# A nanobody against a Sulfurovum beta-lactamase

The target is a protein annotated as a beta-lactamase from an unclassified Sulfurovum, possibly a single domain of it.

Target sequence: MATLQEAIDAFNNNELELSFKLFHELKSTNDADVLFYIGLHYKEGYGTAVDMDNALYYWKKANNKGSLDAKYRLLEITQTTSQCCKN

Starting nanobody: QVQLQESGGGLVQAGGSLRLSCAASGTIPYYNYMGWYRQAPGKQREWVAGISESGLGVYADFVKGRFTISRDNAKNTVFLQMNSLKPEDTAVYYCNRSVGFFGPSQEPWGKGTQVTVSS

A model of the two together, with the target as the first chain:
């Protein structure tokens, strides 16, 4: 099983497909940082296609586990979505 | 790789002001937040303030309105205006880029800039 540091090292080395795989291996830990990074990968398309539904899902989980960074990411998305909302 | 160069530190009297600057050179994708940290001797490095790519600033509670973070995205530069300085603000100040407001920050860190506040 990957470590959190190994997943972060892959991300920092721009090995985004590896990073995505390693963070997903760690998701069963329910670590707030792991969940935040998974949301980030889905939001930005790092090592995967952009997927806003999964980004929100994982950032909501991360926020519930105490990720302040997920909280701020969700707030920014929510305000932008509300402002440009449904046609 | 990002190289970080902090400047603007010095010796000031309590109540004084300093403006710190940090130039980031090179590229590291995905680290779009910038922040200031400080480390006093014998203590752990602590977060002081962060600023989002769009310019939203967030501050540690101990700042209490005394510091203002700002950035110039065109020059990859972040600033910390420090007013009403106290002796407990004495530390080496570091800037860094990060994935979010509270981390994680990229490695390696810069050398920092010394701020010394005398009574």
């Amino acid at each position: 099983m990957a470590t959190l540091q190994e997943a972060i090292d892959a991300f920092n080395n721009n090995e985004l497909e590896l990073s995505f795989k390693l963070f997903h291996e760690l998701k069963s830990t329910n670590d707030a940082d792991v969940l935040f990074y998974i949301g980030l990968h889905y939001k930005e398309g790092y090592g995967t296609a952009v997927d806003m539904d999964n980004a929100l899902y994982y950032w909501k989980k991360a926020n519930n586990k105490g990720s302040l960074d997920a909280k701020y990411r969700l707030l920014e998305i929510t305000q932008t979505t509300s402002q440009c909302c449904k046609n | 790789q990002v190289q970080l160069q902090e400047s603007g530190g010095g010796l000031v009297q309590a109540g004084g002001s300093l403006r710190l600057s940090c130039a980031a050179s090179g590229t590291i994708p995905y680290y779009n937040y910038m922040g200031w940290y400080r480390q006093a001797p014998g203590k752990q490095r602590e977060w002081v303030a962060g600023i989002s790519e769009s310019g939203l600033g967030v501050y540690a509670d101990f700042v209490k309105g005394r510091f203002t973070i700002s950035r110039d995205n065109a020059k990859n530069t972040v600033f910390l205006q420090m007013n009403s300085l106290k002796p407990e603000d004495t530390a080496v100040y570091y800037c860094n880029r990060s994935v979010g407001f509270f981390g994680p920050s990229q490695e390696p860190w810069g050398k920092g800039t010394q701020v010394t506040v005398s009574s």

The site is mostly helical. It combines a largely hydrophobic surface (Phe11, Phe36, Tyr37) with a more charged stretch (Asp69, Tyr72, Arg73, Glu76). Residues are numbered sequentially along each chain, without an antibody scheme. All structures and changes in binding described here are computed, and none is measured.

## 1. Tyr33Ser

Tyr33Ser, in CDR1, is predicted to be harmful. The tyrosine lies against the target's Arg73 and hydrogen-bonds to Glu76, whereas the serine variant cannot be placed reliably. Serine keeps a hydroxyl but probably lacks the reach, and has no ring to lay against arginine.

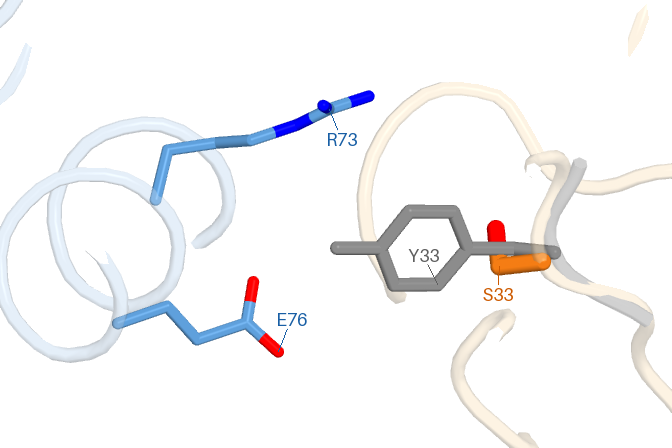
Tyr33Ser on the earlier pose, with the old side chain gray, the new one orange and target residues Arg73 and Glu76 blue. Here and below, any dashes link polar atoms that lie close in one sampled model; the discussion ignores those that don't recur across predictions.

## 2. Phe101Asp

With Phe101Asp in CDR3, the nanobody is far less likely to bind, by the model. Phe101 rests on the target's Tyr72 while its backbone hydrogen-bonds to Asp69. Aspartate removes the ring and would bring like charges together, which may explain why no dependable pose emerges.

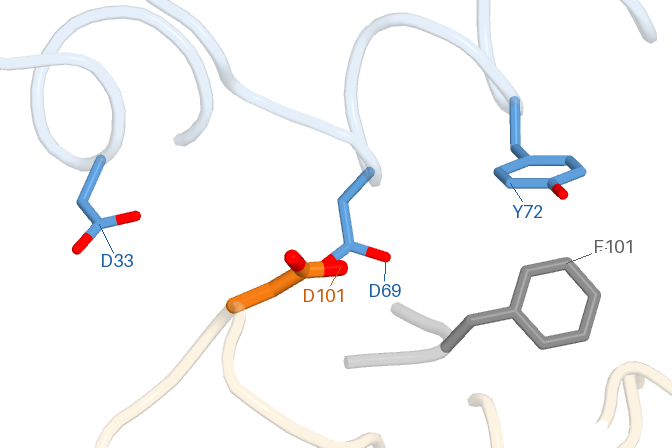
Phe101Asp on the earlier pose, near target residues Asp33, Asp69 and Tyr72.

## 3. Gly103Val

Gly103Val, in CDR3, is expected to enhance affinity greatly and becomes the current lead. Glycine only grazes the target's Asp69. Valine packs against Phe36, Tyr37 and Asp69, and its backbone hydrogen-bonds to Asp69. The binder's Val99 also gains contact with Tyr37 and Leu40, and its Gln106 with Ile8. A small hydrophobic side chain seems to fill vacant space and seat the loop better.

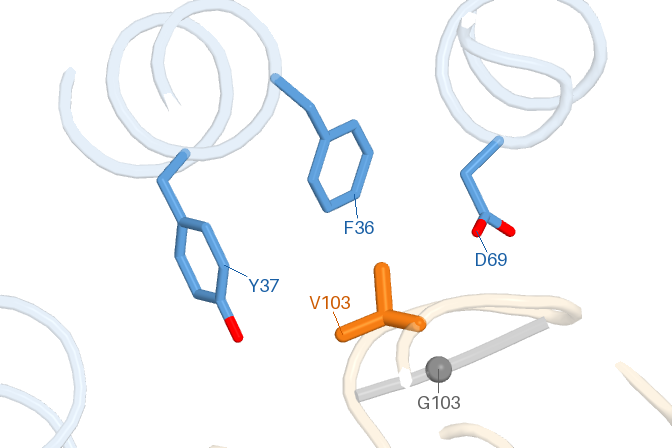
Gly103Val with target residues Phe36, Tyr37 and Asp69.

## 4. Leu56Arg

Leu56Arg, in CDR2, underperforms the current lead in silico. Leucine packs against the target's Glu76, so a salt bridge might seem within reach, but arginine merely brushes Gln79. The binder also loses Ser54's hydrogen bond to Glu76 and Gln106's contact with Ile8. Opposite charge apparently offers little without suitable geometry.

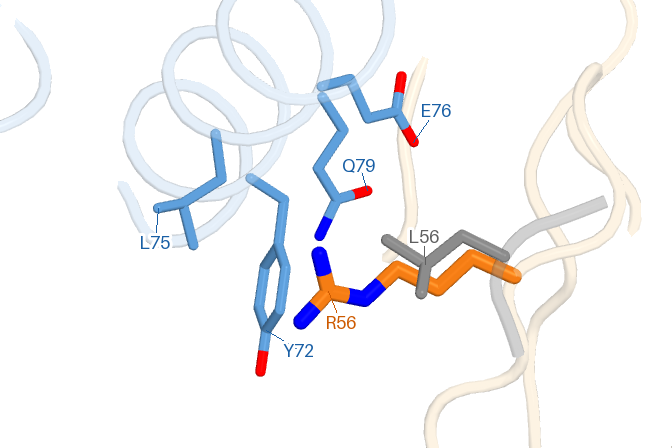
Leu56Arg with target residues Tyr72, Leu75, Glu76 and Gln79.

## 5. Phe102Lys

Phe102Lys, in CDR3, gives a much poorer predicted binder. The phenylalanine covers the target's Leu68, Asp69 and Tyr72, with a backbone hydrogen bond to Asp69. With lysine, the pose is uncertain. Any attraction to Asp69 seems unable to replace a broad hydrophobic face.

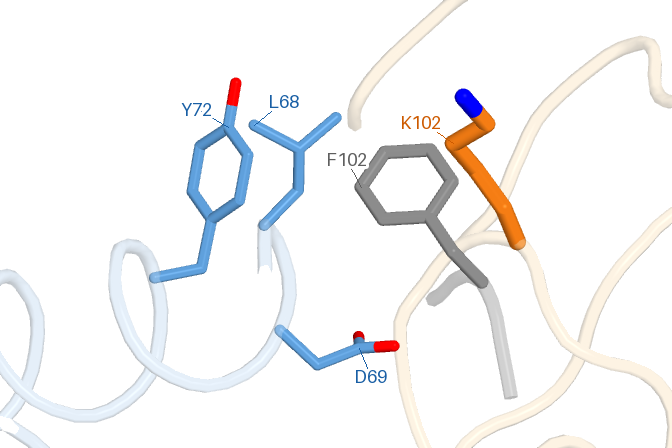
Phe102Lys on the earlier pose, beside target residues Leu68, Asp69 and Tyr72.

## 6. Val58Leu

Val58Leu, in CDR2, is predicted to be harmless but no help, and valine stays. Both side chains lean on the target's Tyr72, suggesting that either aliphatic size serves.

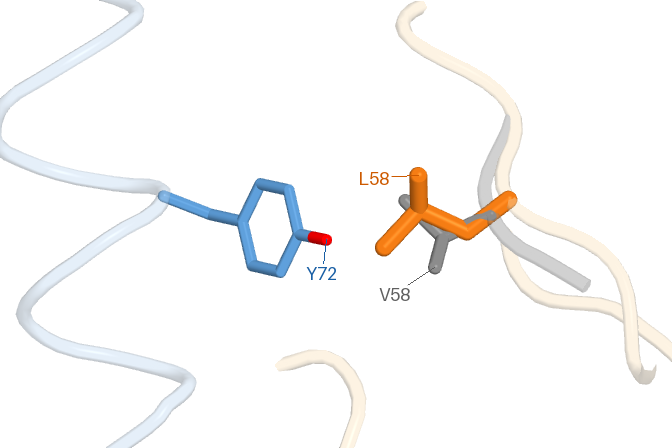
Val58Leu with target residue Tyr72.

## 7. Tyr33Asp, Ser52Tyr and Phe102Asn

Together, Tyr33Asp, Ser52Tyr and Phe102Asn are expected to reduce affinity sharply. In the current lead, Tyr33 hydrogen-bonds to the target's Arg73 and Glu76, CDR2's Ser52 bonds to Glu76, and Phe102 covers Leu68, Asp69 and Tyr72. The variant has no trustworthy pose. Lost rings, an acid near Glu76 and crowding at position 52 could each contribute.

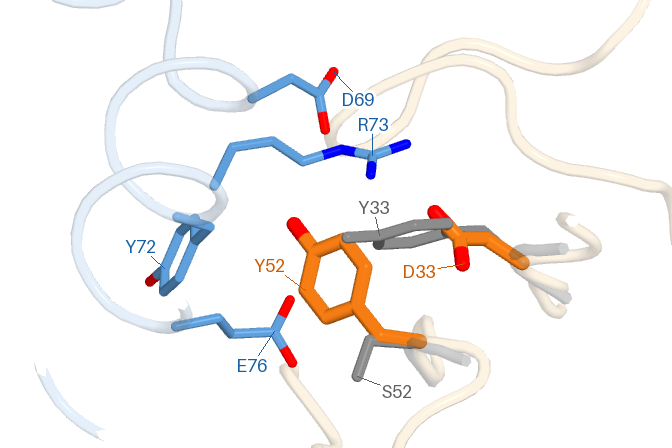
Tyr33Asp and Ser52Tyr on the earlier pose, with target residues Asp69, Tyr72, Arg73 and Glu76.

## 8. Phe101Leu

Phe101Leu underperforms by a wide margin in silico. Leucine keeps both the packing on the target's Tyr72 and the backbone bond to Asp69, although the binder's Leu56 loses Glu76. These contacts hardly explain so large a drop. Since aspartate also fares badly, the flat aromatic shape may matter beyond hydrophobicity.

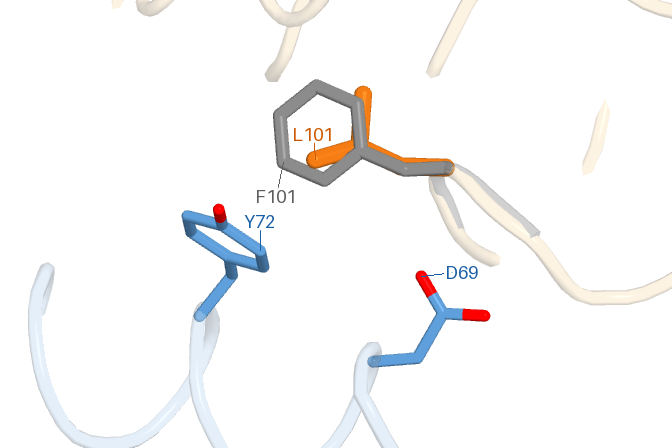
Phe101Leu with target residues Asp69 and Tyr72.

## 9. Tyr31Leu, Tyr33Asn and Ser54Asn

Combining Tyr31Leu and Tyr33Asn in CDR1 with Ser54Asn in CDR2 makes binding far less likely, by the model. The original hydroxyl-bearing residues all form hydrogen bonds to the target: Tyr31 to Asn12, Tyr33 to Arg73 and Glu76, and Ser54 to Glu76. The new pose is unreliable. Disrupting this network is a plausible cause, though no mutation can be singled out.

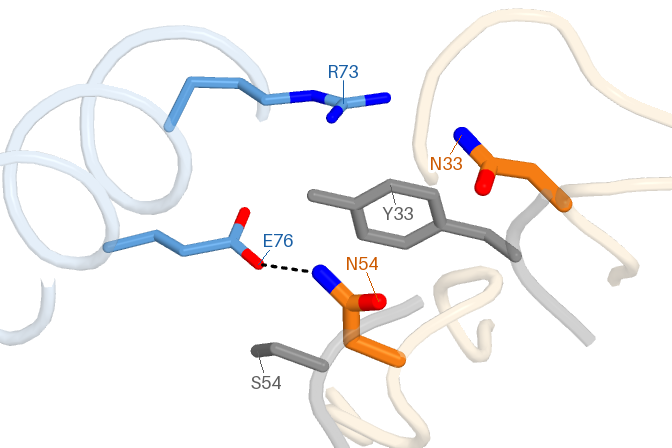
Tyr33Asn and Ser54Asn with target residues Arg73 and Glu76.

## 10. Tyr30Arg

Tyr30Arg, in CDR1, leaves predicted affinity about unchanged and is not kept. Tyrosine packs against the target's Phe11, Asn14, Leu16 and Tyr46 and hydrogen-bonds to Asn14. Arginine retains that bond and most of the packing, and adds a bond to Phe11's backbone. Elsewhere, the binder's Tyr31 gains Phe11, while Tyr33 loses its bond to Arg73 and Leu56 loses Glu76. Gains and losses appear to cancel.

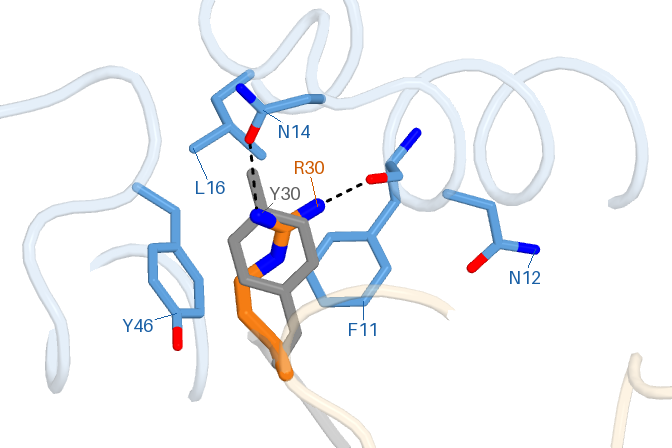
Tyr30Arg with target residues Phe11, Asn12, Asn14, Leu16 and Tyr46.

## 11. Gly100His

Gly100His, in CDR3, is predicted to be very harmful. Glycine scarcely meets the target's Asp69, whereas histidine packs against Phe36, Tyr37 and Asp69 and hydrogen-bonds to Tyr37 and Asp69. However, the binder's Phe102 loses its backbone bond to Asp69, Val103 loses Phe36, and Tyr30 trades its Asn14 bond for one to Phe11's backbone. Histidine probably competes for space that Val103 already uses, so its new contacts come at its neighbors' expense.

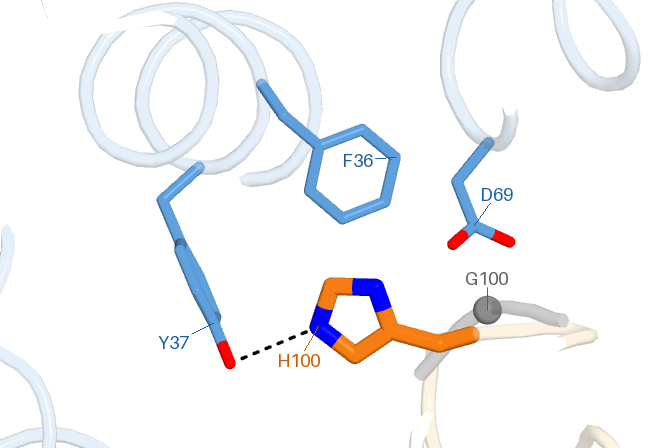
Gly100His with target residues Phe36, Tyr37 and Asp69.

## 12. Tyr30Phe, Leu56Trp and Phe102Trp

The design with Tyr30Phe, Leu56Trp and Phe102Trp is a poorer predicted binder than the current lead. Phe30 keeps its packing but, lacking a hydroxyl, loses the bond to the target's Asn14. Trp56 touches Tyr72 as well as Glu76, and Trp102 keeps phenylalanine's contacts. The cost could lie in the missing bond or the added bulk.

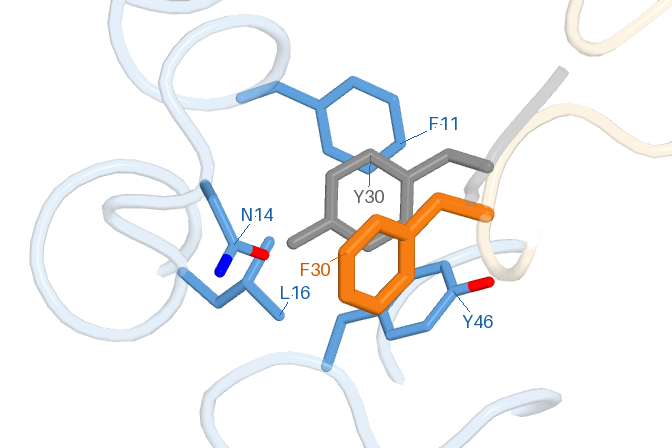
Tyr30Phe with target residues Phe11, Asn14, Leu16 and Tyr46.

## 13. Ile28Asp, Tyr30Arg and Tyr31Phe

Ile28Asp, Tyr30Arg and Tyr31Phe, all in CDR1, together outperform the current lead in silico and are carried forward. Arg30 hydrogen-bonds to the backbone of the target's Phe11 and Asn12 and packs against Phe11, Asn14 and Tyr46, giving up tyrosine's Asn14 bond and Leu16 contact. Phe31 exchanges a hydrogen bond to Asn12 for packing on Phe11 and Asn12. Position 28 has no stable contact before or after. Because Tyr30Arg alone is neutral, the gain probably needs at least one of the other mutations.

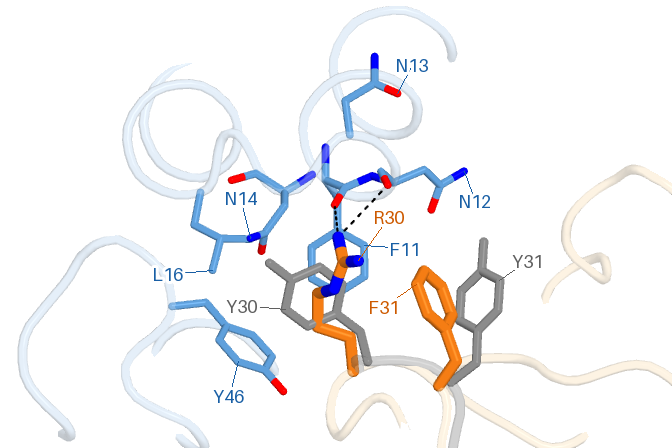
Tyr30Arg and Tyr31Phe with target residues Phe11, Asn12, Asn14 and Tyr46.

## 14. Ser98Leu

Ser98Leu, in CDR3, is predicted to be helpful and gives the new current lead. Neither side chain holds a lasting contact with the target. Nearby, the binder's Ser105 gains a backbone hydrogen bond to Asn12 and Val103 packs on Asp69, while Val99 leaves Tyr37 and Leu40. The effect is presumably indirect, through the shape of the loop.

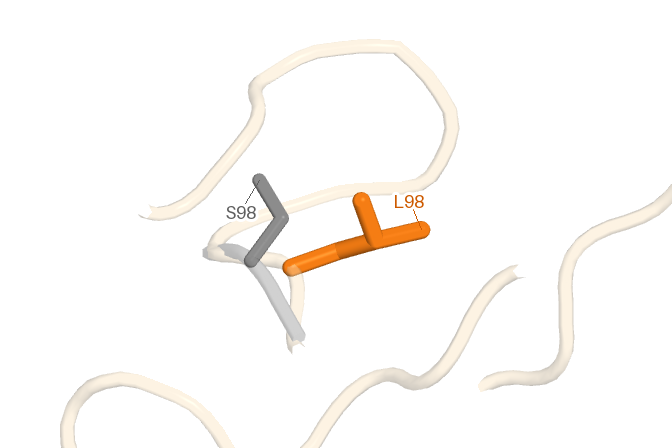
Ser98Leu, with no target residue close enough to be drawn.

## 15. Arg30Phe, Val58Pro and Phe102Gly

Arg30Phe, Val58Pro and Phe102Gly jointly cause a large expected loss of affinity. The model cannot settle on a pose. Phenylalanine cannot make Arg30's bonds to the target's backbone, proline may distort the segment facing Tyr72, and glycine strips away the ring covering Leu68, Asp69 and Tyr72. Their separate effects are unknown.

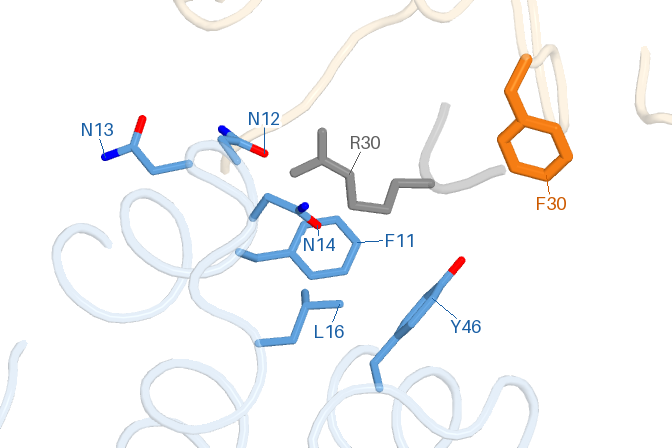
Arg30Phe on the earlier pose, with target residues Phe11, Asn12, Asn14 and Tyr46.

## 16. Val99Asp

Val99Asp, in CDR3, is much less likely to bind, by the model. Valine sits against the target's Phe11 and Phe36, and its backbone hydrogen-bonds to Arg73. Aspartate yields no convincing pose, probably because burying a charge against these rings is costly.

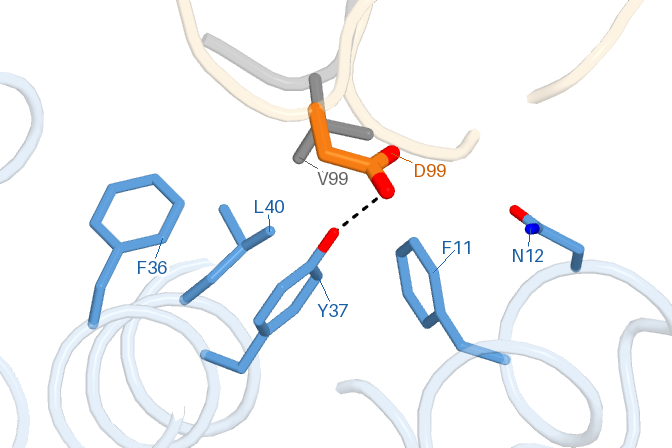
Val99Asp with target residues Phe11, Asn12, Phe36, Tyr37 and Leu40.

## What the predictions favor

The best design is design 14, carrying Ile28Asp, Tyr30Arg, Tyr31Phe, Ser98Leu and Gly103Val. It is a far better predicted binder than the start, with a confidently modelled interface.

Final nanobody: QVQLQESGGGLVQAGGSLRLSCAASGTDPRFNYMGWYRQAPGKQREWVAGISESGLGVYADFVKGRFTISRDNAKNTVFLQMNSLKPEDTAVYYCNRLVGFFVPSQEPWGKGTQVTVSS

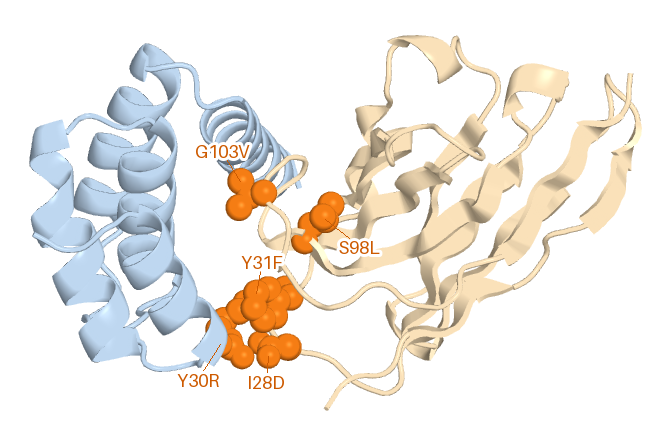
The final complex, with the target pale blue, the binder pale orange and side chains that differ from the start as orange spheres.

The predictions favor a hydrophobic CDR3. Valines at 99 and 103 cover the target's Phe11, Phe36 and Tyr37, while phenylalanines at 101 and 102 meet Tyr72 and bond to Asp69 through their backbones. Glycine at 100 appears to leave them room, and leucine at 98 helps without direct contact.

Around the target's Arg73 and Glu76, the favored arrangement is Tyr33, Ser52 and Ser54 for hydrogen bonding, with Leu56 for packing. Position 58 accepts valine or leucine. Near Phe11 and Asn12, position 30 suits a long side chain that can both pack and donate hydrogen bonds, best as arginine alongside Phe31 and Asp28.

The predictions argue against shrinking Tyr33, replacing Phe101 even with leucine, and crowding position 100. They also disfavor aspartate at 99 or 101, lysine at 102 and arginine at 56, even where an opposite charge on the target lies close by.